# Nanobody mutations against a clostridial DUF2935 protein

The target is a DUF2935 domain-containing protein from Clostridia.

Target sequence: MYCFTYASSYDCVFNELILWSDISSEHPIVAKTLADLSGKKLSKDIEEKLNSFQRDFADFKKKVVQTREQLVYNQYYRNDIGGELRKLISEFLIMDEKFLKFIEELKKVAPEDKVWQTLMGHFIEEQTFMKKLFEDLKLQMD

Starting nanobody, numbered sequentially along the chain: QVQLQESGGGLVQAGGSLRLSCAASGNFFYLLFAGWYRQAPGKEREFVAAIRLLGRTYYADSVKGRFTISRDNAKNTVYLQMNSLKPEDTAVYYCASGIRKYWGQGTQVTVSS

Here is the predicted structure of the unmutated complex.
Amino acid sequence: MYCFTYASSYDCVFNELILWSDISSEHPIVAKTLADLSGKKLSKDIEEKLNSFQRDFADFKKKVVQTREQLVYNQYYRNDIGGELRKLISEFLIMDEKFLKFIEELKKVAPEDKVWQTLMGHFIEEQTFMKKLFEDLKLQMD
Amino acid sequence: QVQLQESGGGLVQAGGSLRLSCAASGNFFYLLFAGWYRQAPGKEREFVAAIRLLGRTYYADSVKGRFTISRDNAKNTVYLQMNSLKPEDTAVYYCASGIRKYWGQGTQVTVSS
């Protein structure tokens, strides 16, 4: 179950975190793939940042899965699932903000490439939607 | 700027199968993350399935094992194979972008008992 517009359960929030960390980890891969297919050579610095964001989002997904599993295992003692979710959401929003700033750098790699600019625009739309979604979900985690 | 067109809906008996298609015109990147949603009369629109550009899939628990989402990037098309259909699957099925900003017009699926 996913939250769509309202945190109907803690499970839907975990599912959104897993989904959006997956999506966020895929964006660096898609950018590299488009660069390769279009014959662009990304600087070493840009490639290292893409790889770092991919790993950071993938590692964050693992953290979300592990946290969910630990809370299920300790169901008799879990009194602050909302607090754990607020912490995870806060971490994810910081990662998203850094990634959104980096996408502005990516746009400058090929400023006149319409296809490249369109891809960066879609990343910004998706990461911005995610930011708003998790800001709203965080407010519901009391 | 983008048009999503669903097809493949219809009337089918319980236990039957249907295959839905969603063709996107315009920018390929609107289907970087694409999904199927459904809405029964008097109910809220609900998530059914989604697929990312690189092929990873997601399913609602109610359809896992019965529905399969797939994509054909050369045709800019996403598919939903629906097997073992139940009357509870009766709904209008919508194709949407992953951010739920762009929606098709919907295709009716009716499952008779």

All structures and binding effects described here are computed predictions; none comes from an experiment.

## The CDR1 and CDR2 loops

If N27T/Y30H were made, would predicted binding to the target suffer?

No, it would hold about steady, so the starting design remains the incumbent, the best so far. In CDR1, N27 grazes target T118 and H122, while threonine grazes only T118. Y30 rests against target H122, whereas histidine finds no stable partner. Binder Y58 also loses its packing on target D22. These losses seem to cost little.

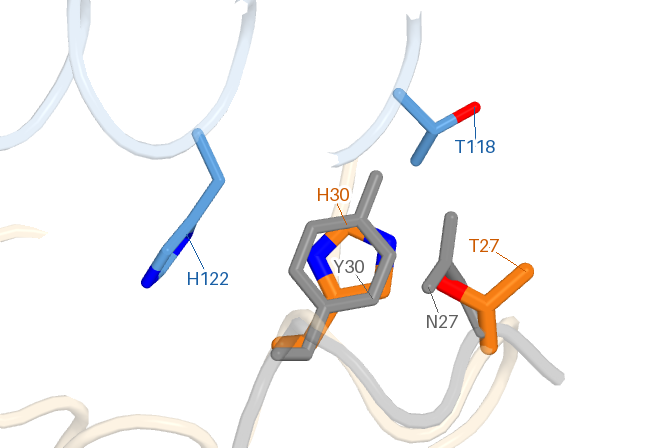
N27T/Y30H near target T118 and H122, with old side chains in gray, new ones in orange and target residues in blue. Here and below, any dashes link polar atoms that lie close in one sampled model; the text follows the consensus of the predictions, so the two can differ.

Is modelled binding diminished in the N27D variant?

No, it is enhanced, and this design becomes the incumbent. Where asparagine only brushed target T118 and H122, aspartate packs against both and hydrogen-bonds to H122. Binder L32 also settles against target F123 and E126. A carboxylate is a good partner for histidine, which may contribute to the gain.

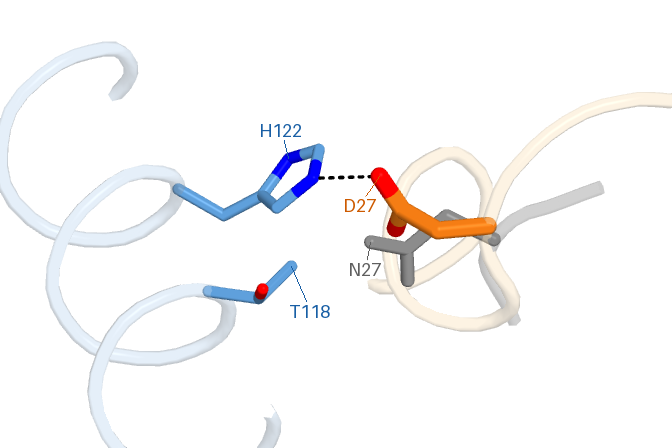
N27D beside target T118 and H122.

Assume F33Y/R52S were introduced. Is binding predicted to drop?

No, it is predicted to rise, and both mutations carry forward. In CDR1, tyrosine keeps phenylalanine's contacts with target L19 and I23 and adds W20. In CDR2, serine replaces arginine's packing and salt bridge at target E26 with a hydrogen bond.

Nearby, binder L53 meets target V30. Binder R56 moves away from the like charge of target K61 and hydrogen-bonds to target S25 and the D22 backbone. A smaller residue 52 may make room for R56, but neither mutation can be credited alone.

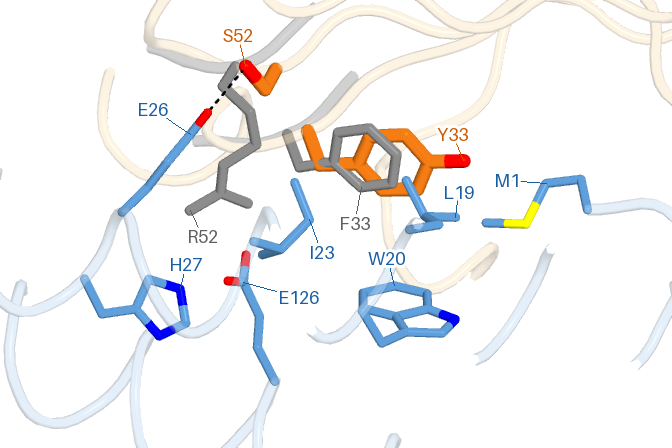
F33Y/R52S with target L19, W20, I23, E26 and H27 among the surrounding residues.

What is the call on L32Y/Y59L: keep, cut or indifferent?

Cut; predicted binding worsens. L32 in CDR1 packs against target F123 and E126, which the larger tyrosine only skims. Position 59 in CDR2 hardly reaches target Y2 with either side chain. A poorer fit at 32 is the likelier cause, though the pair is not separated.

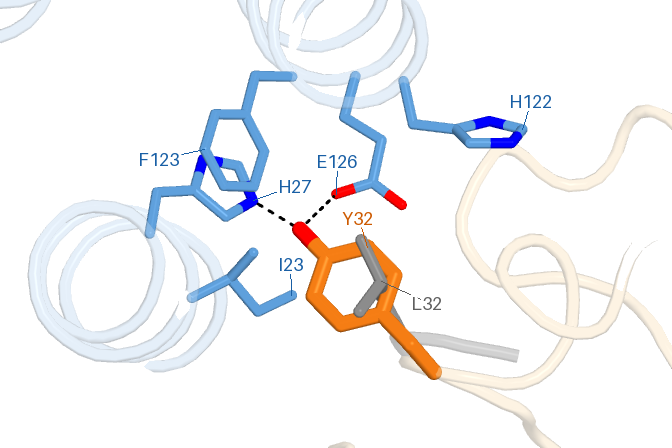
L32Y near target H122, F123 and E126.

## CDR2 around target E26 and I29

Does L54V improve computed binding?

No, it makes it worse, and the incumbent stays. Leucine in this CDR2 position spans target E26 and I29, while valine touches only E26. Being a carbon shorter, it apparently cannot reach the hydrophobic I29.

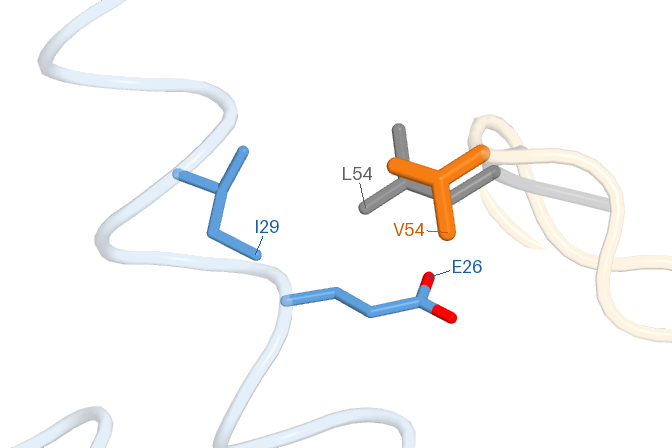
L54V beside target E26 and I29.

How does predicted binding shift, if at all, with L54Y?

It shifts sharply downward, so leucine is retained. Tyrosine reaches target I29 and V30 and hydrogen-bonds to T33, but abandons E26. Together with the valine result, this suggests that position 54 needs a side chain shaped to lie across both E26 and I29.

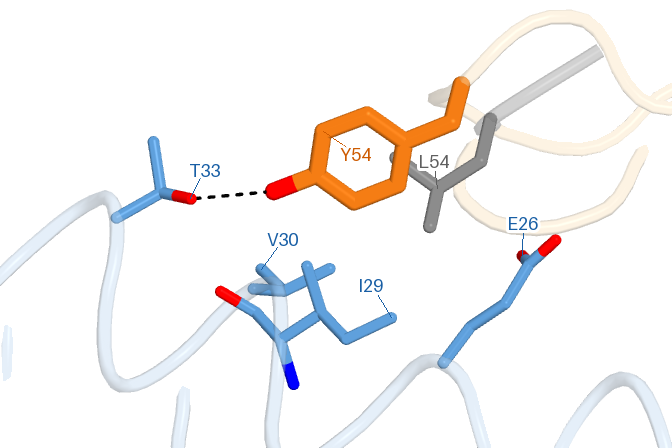
L54Y with target E26, I29, V30 and T33.

## CDR1 near target V115 and T118

If D27Y were made, would modelled binding suffer?

No, it would stay about level, leaving the incumbent in place. In the incumbent's structure, D27 only grazes target T118. Tyrosine leans on target V115 instead, and R100 in the binder's CDR3 gains a hydrogen bond to the backbone of target C3. Aspartate's earlier hydrogen bond to H122 therefore looks dispensable.

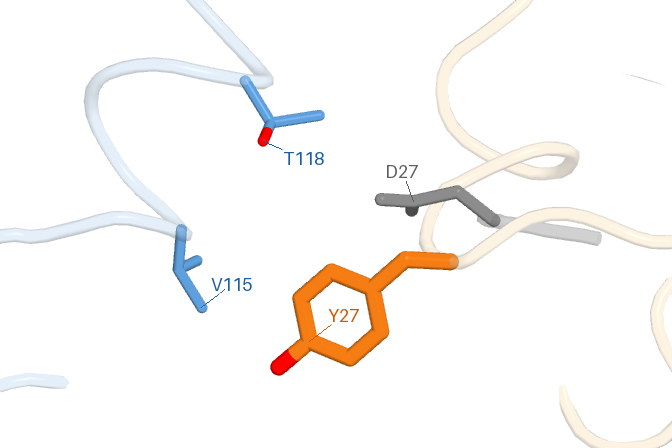
D27Y near target V115 and T118.

## CDR2, CDR3 and the target's acidic residues

Is predicted binding diminished in the S52V/R56A variant?

Yes, it is diminished, and neither mutation is kept. Valine swaps serine's hydrogen bond to target E26 for packing on I23 and E26. R56 lies against target D22 and E26, forms salt bridges with both, and hydrogen-bonds to S25 and the D22 backbone. Alanine retains just a faint touch on D22.

CDR1 contacts also rearrange, with binder Y33 leaving target W20 for E26 and H27. Losing arginine's polar network is a plausible cause, although valine may share the blame.

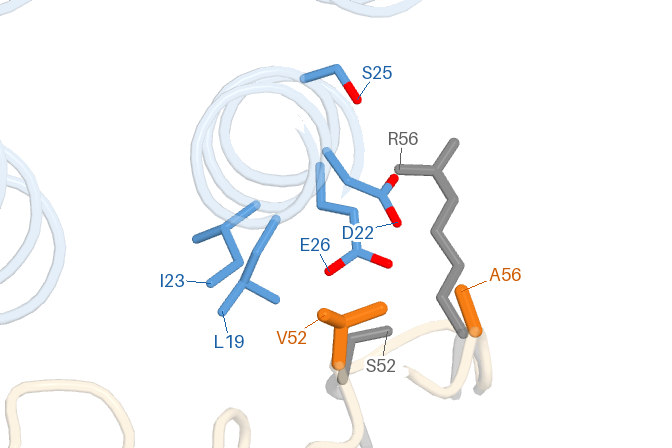
S52V/R56A with target L19, D22, I23, S25 and E26.

Assume R56S/I99V were introduced. Is binding expected to drop?

Yes, it is expected to drop steeply, so the incumbent stands. Serine reduces the R56 network to a hydrogen bond with target E26, and binder Y33 again loses target W20. In CDR3, valine covers target E125, E126 and F129 just as isoleucine does. The contacts point toward position 56, without clearing I99V.

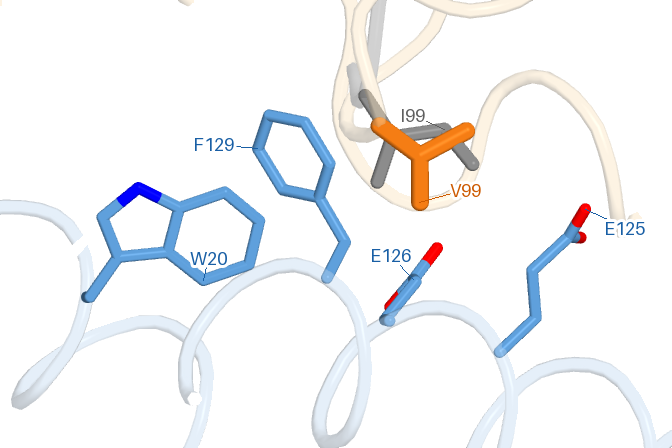
I99V against target W20, E125, E126 and F129.

Should K101R be kept, cut or met with indifference?

Indifference; predicted binding is about flat, and lysine stays. Either side chain at this CDR3 position forms a salt bridge with target E125, suggesting that the two positive groups are interchangeable here.

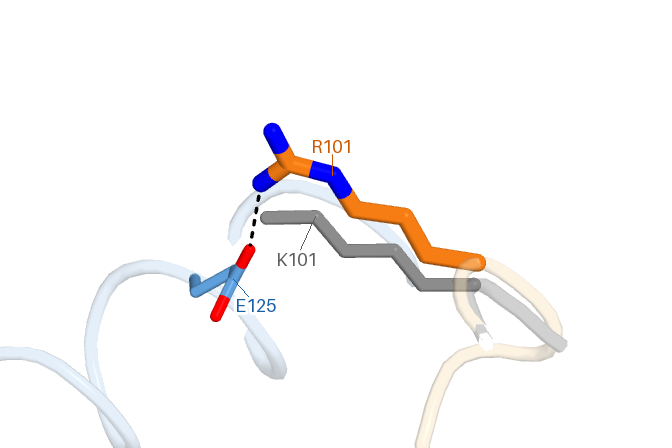
K101R beside target E125.

Does R56T improve modelled binding?

No, it makes it worse, and arginine remains. Threonine hydrogen-bonds to target E26 but gives up both salt bridges and the links to D22 and S25. Binder Y30 also slips off target H122. This single mutation isolates position 56: a short, neutral side chain seems unable to replace a long, positive one between two acids.

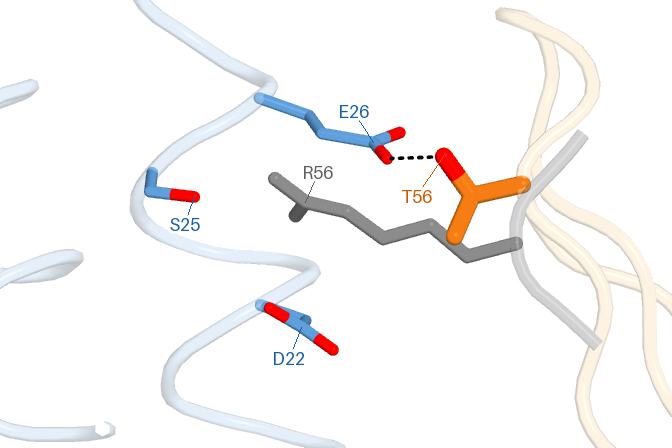
R56T with target D22, S25 and E26.

## CDR2 along the target's helical face

Can you say how computed binding shifts, if at all, with L53Y?

It shifts upward, giving a new incumbent. Leucine contacts only target V30, while tyrosine keeps V30 and adds H27. The broad aromatic ring probably covers this patch of helix more fully.

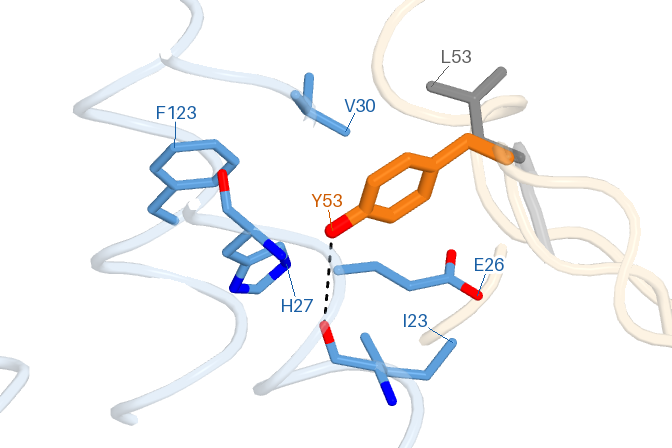
L53Y among target I23, E26, H27, V30 and F123.

If S52Y/Y53L were made, would predicted binding suffer?

Yes, it would suffer badly, and both mutations are dropped. Tyrosine 52 packs against target I23 and E26 but forfeits serine's hydrogen bond. Leucine 53 loses target H27 and scarcely reaches V30.

Elsewhere, binder Y33 leaves target W20, and hydrogen bonds vanish between binder Y30 and target E125 and between the binder's L54 backbone and target E26. Undoing L53Y presumably explains part of the fall, and bulk at 52 may add to it by displacing neighbors.

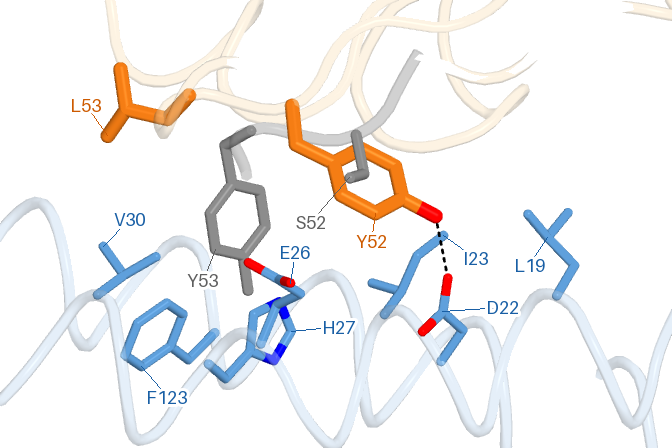
S52Y/Y53L with target residues including I23, E26, H27 and V30.

With Y53 now in place, is modelled binding diminished by R56T?

Yes, greatly, so arginine stays. Its packing on target D22 and salt bridges with D22 and E26 give way to a hydrogen bond with E26. Binder Y30 also loses its hydrogen bond to target E125. The preference for arginine holds in both backgrounds.

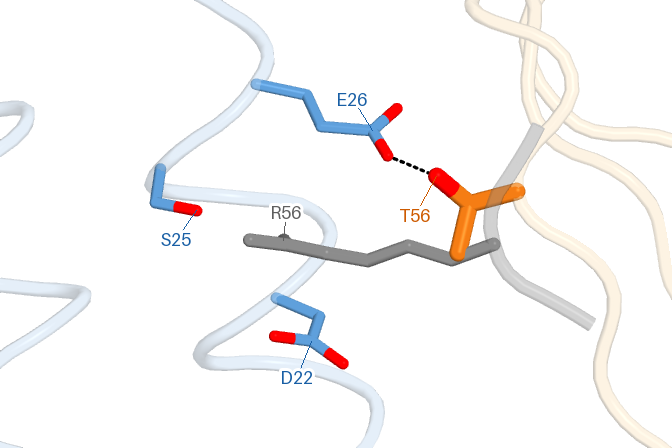
R56T in the Y53 background, near target D22, S25 and E26.

Assume Y58R were introduced. Is binding predicted to drop?

Yes, it is predicted to drop heavily, and the incumbent is unchanged. Y58 in CDR2 packs against target L19 and D22 and hydrogen-bonds to D22. Arginine forms a salt bridge with D22, lies against target I18 and hydrogen-bonds to its backbone, but leaves L19 and approaches the positive target K61.

Binder R56 also loses its packing on D22, and binder Y30 its bond to target E125. Lost aromatic packing and charge repulsion likely outweigh the new salt bridge.

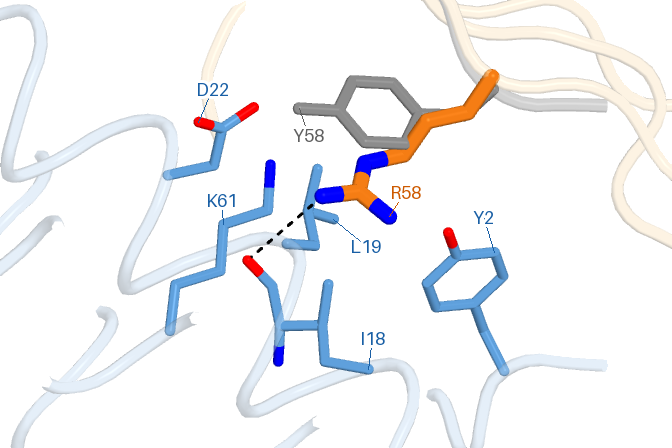
Y58R with target I18, L19, D22 and K61.

## What this target wants from a binder

The best design overall carries N27D/F33Y/R52S/L53Y. It is predicted to bind far better than the starting nanobody, with a confidently modelled interface.

Final sequence: QVQLQESGGGLVQAGGSLRLSCAASGDFFYLLYAGWYRQAPGKEREFVAAISYLGRTYYADSVKGRFTISRDNAKNTVYLQMNSLKPEDTAVYYCASGIRKYWGQGTQVTVSS

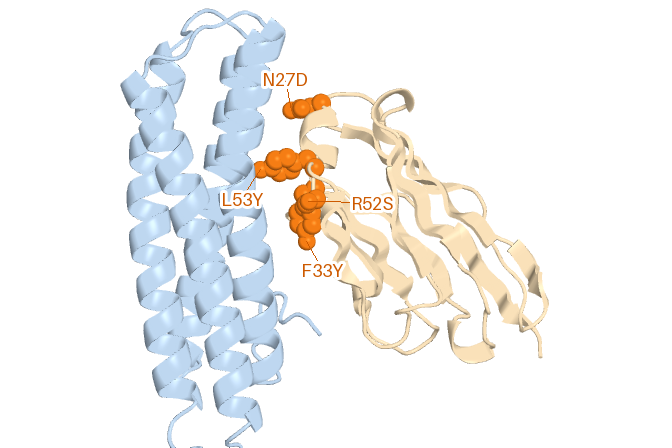
The final complex, with the target in pale blue, the binder in pale orange and side chains that differ from the start as orange spheres.

In CDR2, the predictions favor a long, positive R56 bridging target D22 and E26. Around it they favor aromatic Y53 on target H27 and V30, L54 across target E26 and I29, and Y58 on target L19 and D22. Small, polar S52 and aromatic Y33, the latter on target L19, W20 and I23, are favored as a pair.

Binder F29, never varied, covers target V115, T118, L119 and H122. Binder I99 supplies hydrophobic packing around target F129, and framework Y37 and F47 meet target F4 and Y2, respectively. Position 101 accepts lysine or arginine opposite target E125, and position 27 does about equally well with aspartate or tyrosine.

The predictions disfavor short, neutral residues at 56, valine or tyrosine at 54, and arginine at 58 near target K61. Tyrosine at 32 or 52 is also suspect, though each is seen only alongside another mutation.